The binder covers a patch of loops on human probable carboxypeptidase X1 (CPXM1), where a stretch rich in aromatic residues lies beside an acidic loop. It is a nanobody, and residues are numbered sequentially along each chain rather than by an antibody scheme. All structures and effects on binding described here are computed, not measured.

Target sequence: TGCPPLGLESLRVSDSRLEASSSQSFGLGPHRGRLNIQSGLEDGDLYDGAWCAEEQDADPWFQVDAGHPTRFSGVITQGRNSVWRYDWVTSYKVQFSNDSRTWWGSRNHSSGMDAVFPANSDPETPVLNLLPEPQVARFIRLLPQTWLQGGAPCLRAEILAC

Starting nanobody: EVQLLESGGGEVQPGGSLRLSCAASGFTFSHLAISWYRQAPGKQREWVSRIHQGGRTKYAESVKGRFTISRDNAKNTLYLQMSSLRAEDTAVYYCARHDYVRGYDYFDYWGQGTLVTVKP

At the start, the binder's CDR1 pairs backbone to backbone with the target, H31 with Y86 and A33 with W84. In CDR2, R50 forms a salt bridge with target D43, while H52 and Q53 hydrogen-bond to the target backbone. CDR3 lays H98 and Y100 against target W84. Each candidate is compared with the parent sequence, meaning the best design up to that point.

Q53E causes a large predicted loss. In the parent, this CDR2 glutamine hydrogen-bonds to the backbone of target S82 and R85 and rests against R85 and Y86. With glutamate, the nanobody cannot be placed reliably. Glutamate lacks the amide's hydrogen-bond donor and would bring a negative charge near backbone carbonyls, which may explain the result.

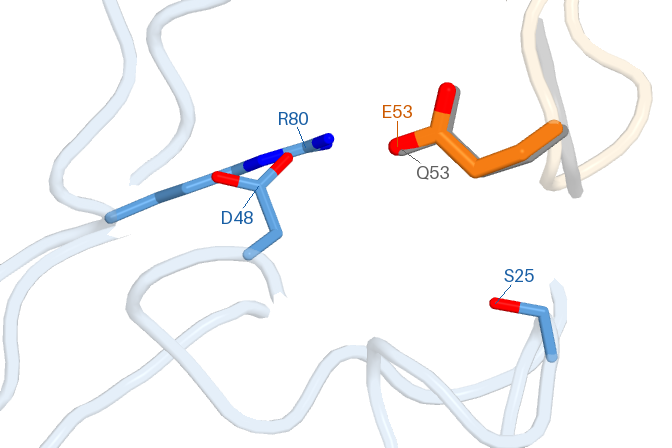
Q53E, with the old binder laid onto the new pose, showing the old side chain in gray, the new one in orange and target S25, D48 and R80 in blue. Each close-up shows one of several predicted models, with close polar atoms joined by dashes; some don't hold up in repeat predictions, and the text doesn't count them.

Q53N/H98F is predicted to be tolerated, with no clear change, and is not kept. The pose shifts, and the shorter N53 retains the bond to the backbone of target R85 while trading the one to S82 for bonds with V83 and Y86. In CDR3, phenylalanine lies against target W84 as histidine did. Binder H52 and K58 also pick up backbone contacts, but the rearrangement brings no net benefit.

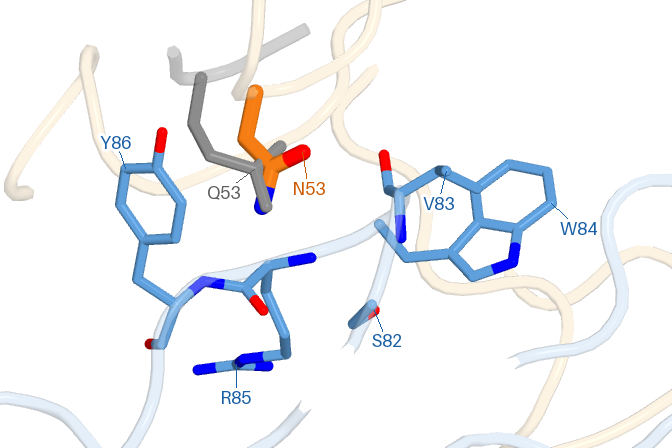
Q53N beside target S82, V83, W84, R85 and Y86.

With K58R/D99R, the modelled interface deteriorates sharply. In the parent, K58 in CDR2 has no stable partner and D99 in CDR3 only grazes target R85, so the contacts do little to explain why no dependable pose remains. An arginine at 99 might repel R85, but the two substitutions cannot be judged separately.

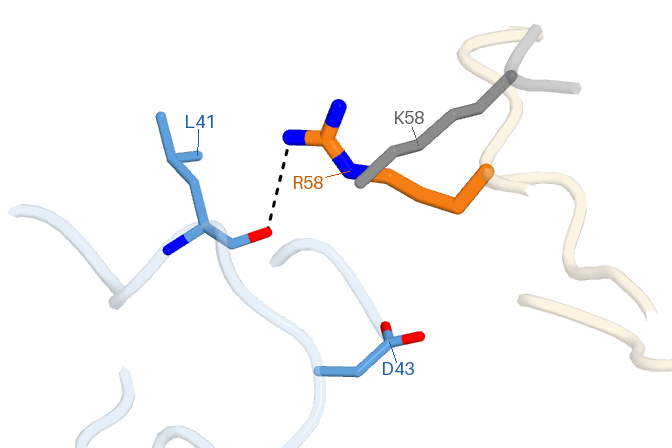
K58R with target L41 and D43.

Q53T/V101P gives a predicted gain and becomes the parent sequence. T53 hydrogen-bonds to the backbone of target S82 and V83, pairs its own backbone with V83, and nestles against V83, W84 and Y86. In CDR3, proline keeps only a trace of valine's contact with target Q24. The pose shifts, bringing binder H31 onto target W88, binder H52 onto W84, and binder K58 into a salt bridge with D43. A short hydroxyl side chain may let CDR2 sit closer, and proline may stiffen CDR3, though neither can be credited alone.

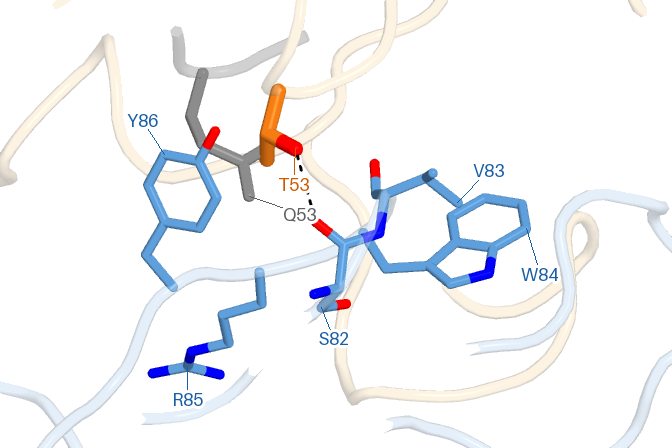
Q53T among target S82, V83, W84, R85 and Y86.

A33I is predicted to be severely damaging. The CDR1 alanine sits against target W84 and shares a backbone hydrogen bond with it, whereas isoleucine yields no trustworthy complex. A bulky, branched side chain probably prevents the close approach that this pairing needs.

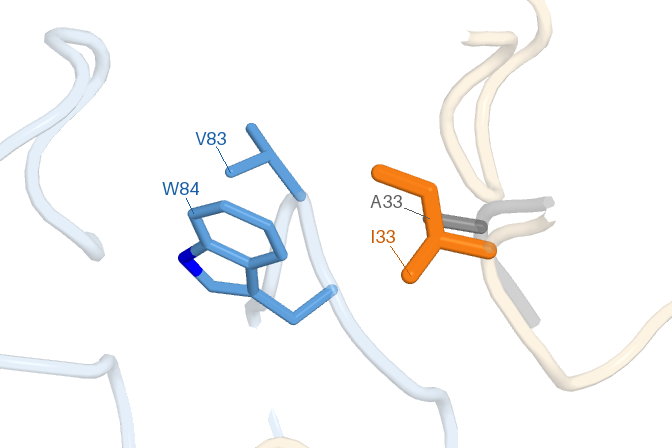
A33I next to target V83 and W84.

R50H leaves predicted affinity about the same, and arginine stays. At this CDR2 position, a hydrogen bond replaces the salt bridge to target D43, and contact with W84 persists. Binder K58 also loses its bridge to D43, while binder D99 gains one with target R80 but approaches the like-charged D48. These and other changes appear to offset one another.

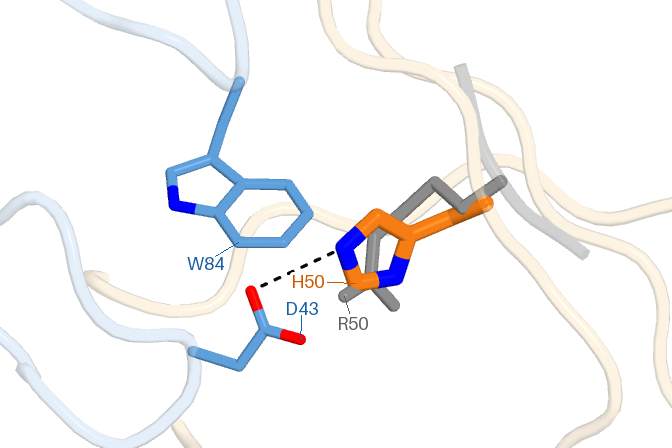
R50H with target D43 and W84.

H52F scores level with the parent and is not carried forward. Phenylalanine in CDR2 covers target V83 and W84 just as histidine does, which suggests that either ring serves for packing. New polar contacts from binder D99 and Y100 make no evident difference.

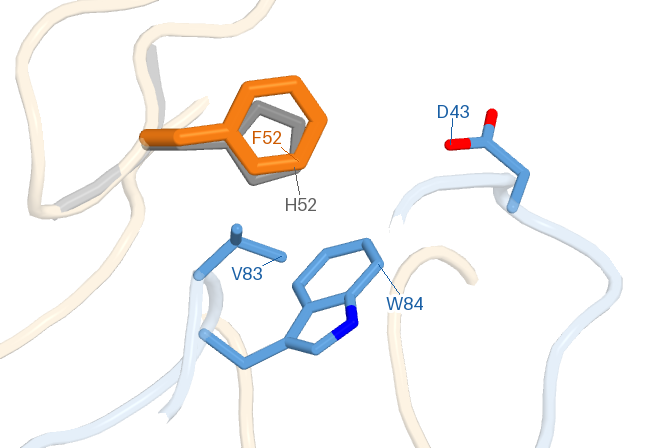
H52F near target D43, V83 and W84.

Predicted affinity increases with H52Y, which joins the parent sequence. Tyrosine preserves the packing against target V83 and W84 and adds a hydrogen bond to D43. Since phenylalanine offers the same ring without a gain, the hydroxyl is the likely cause: it lets one side chain link the hydrophobic patch to the acidic loop.

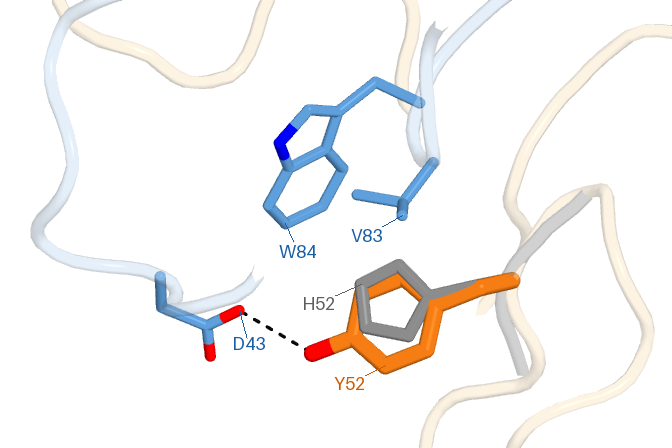
H52Y near target D43, V83 and W84.

The H31W candidate is inferior by the score. Like histidine, tryptophan at this CDR1 position pairs its backbone with target Y86 and touches Y86, W88 and L148, and binder G54 even gains a bond to Y86. The contacts do not account for the loss, although the larger ring may fit less comfortably.

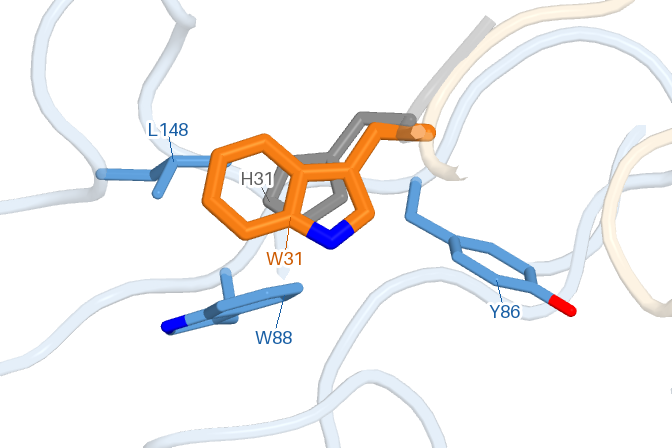
H31W against target Y86, W88 and L148.

K58H has little effect on the modelled interface, so lysine is retained. Its salt bridge with target D43 gives way to a hydrogen bond from histidine, and binder Y100 adds contacts with target L46 and Y47. A polar partner for D43 seems sufficient here, even without a full charge.

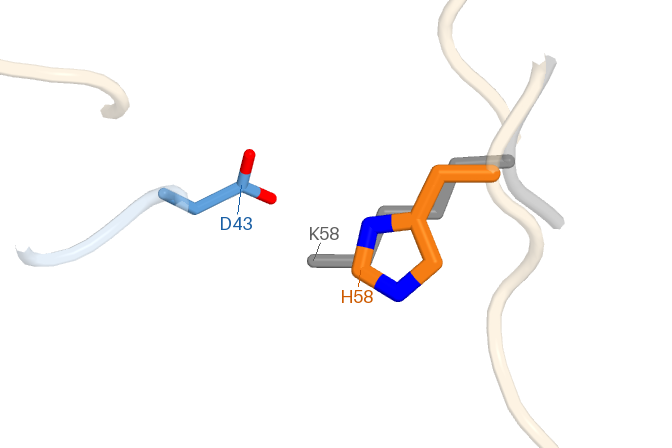
K58H and target D43.

L32F is predicted to be advantageous and is carried forward. Both side chains lie against target R85 from CDR1, and the only other change is that binder T53 no longer touches R85. An aromatic face could suit the arginine's flat, charged group better than leucine does, through a cation–π interaction, but the contacts alone do not establish this.

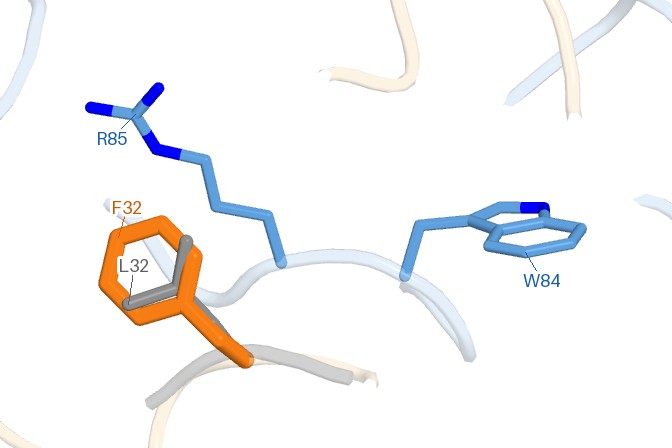
L32F beside target W84 and R85.

H31Y brings neither a predicted gain nor a loss, and histidine remains. Tyrosine keeps the backbone bond to target Y86 and the packing with Y86, W88 and L148, while binder Y100 gains contact with target D48. Taken with the tryptophan result, this suggests that a single ring is enough for the site.

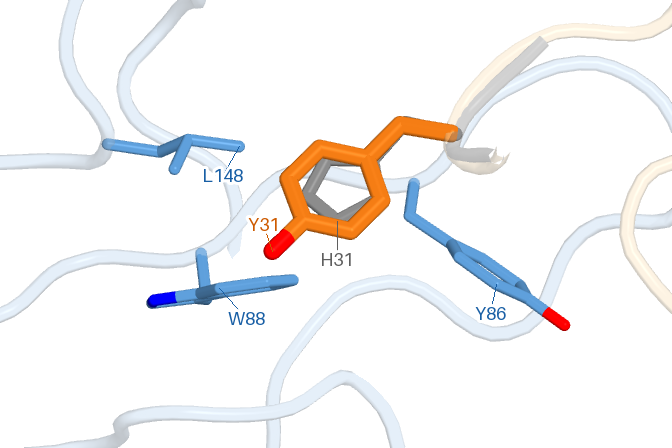
H31Y against target Y86, W88 and L148.

For H31L/Y52V, predicted affinity decreases steeply. The parent has one ring against target Y86, W88 and L148 and another spanning V83, W84 and D43. With both replaced by aliphatic side chains, no convincing pose is found. Loss of flat packing surfaces and the tyrosine hydroxyl is a plausible reason, but each substitution's share is unknown.

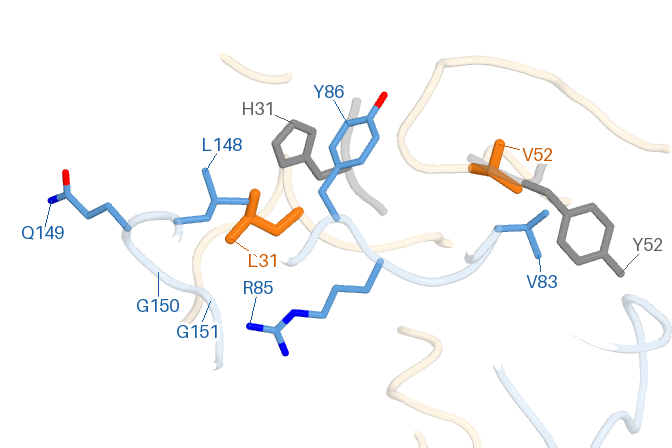
H31L/Y52V with target V83, R85, Y86 and the segment from L148 to G151.

K58Y produces a large predicted loss and is set aside. Tyrosine merely leans on target D43, where lysine forms a salt bridge and histidine a hydrogen bond, so it may crowd the carboxylate without satisfying it. CDR3 changes too: binder P101 leaves target L28, and binder D99 gains a bridge to R85 but nears the acidic E55.

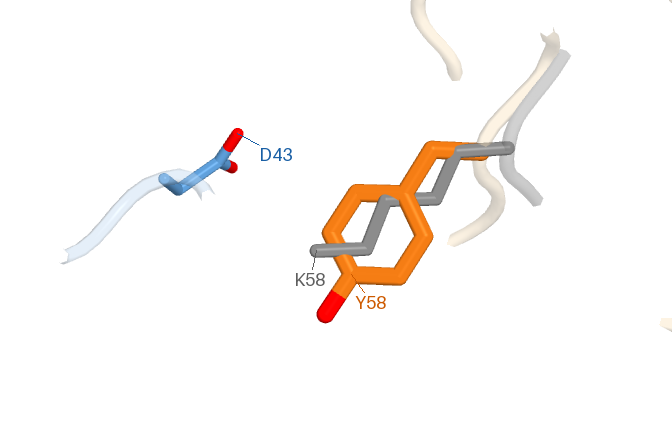
K58Y and target D43.

The best design overall is the L32F candidate, which carries L32F/H52Y/Q53T/V101P. It is far superior to the start by the score, and its interface is modelled with confidence.

Final nanobody: EVQLLESGGGEVQPGGSLRLSCAASGFTFSHFAISWYRQAPGKQREWVSRIYTGGRTKYAESVKGRFTISRDNAKNTLYLQMSSLRAEDTAVYYCARHDYPRGYDYFDYWGQGTLVTVKP

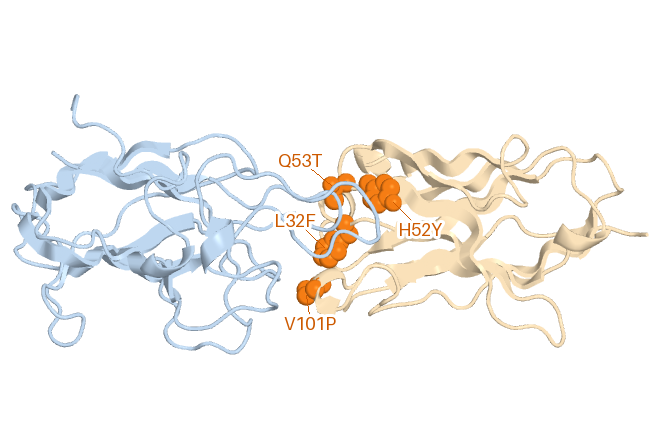
The final complex, with the target in pale blue, the binder in pale orange and the side chains that differ from the start as orange spheres.

The predictions favor a binder that follows the target backbone from S82 to Y86, surrounds W84 and offers polar partners to D43. In CDR1, that means a single ring at 31, either histidine or tyrosine, phenylalanine at 32 against target R85, and a small alanine at 33. In CDR2, they favor tyrosine at 52 to reach both W84 and D43, a neutral hydrogen-bonding residue at 53, and side chains at 50 and 58 that form salt bridges or hydrogen bonds with D43. The support for threonine at 53 comes only together with proline at 101. In CDR3, H98, Y100 and Y104 complete the aromatic enclosure of target W84. The predictions argue against isoleucine at 33, tryptophan at 31, glutamate at 53 and tyrosine at 58, as well as removing the rings at 31 and 52 together or placing arginines at both 58 and 99.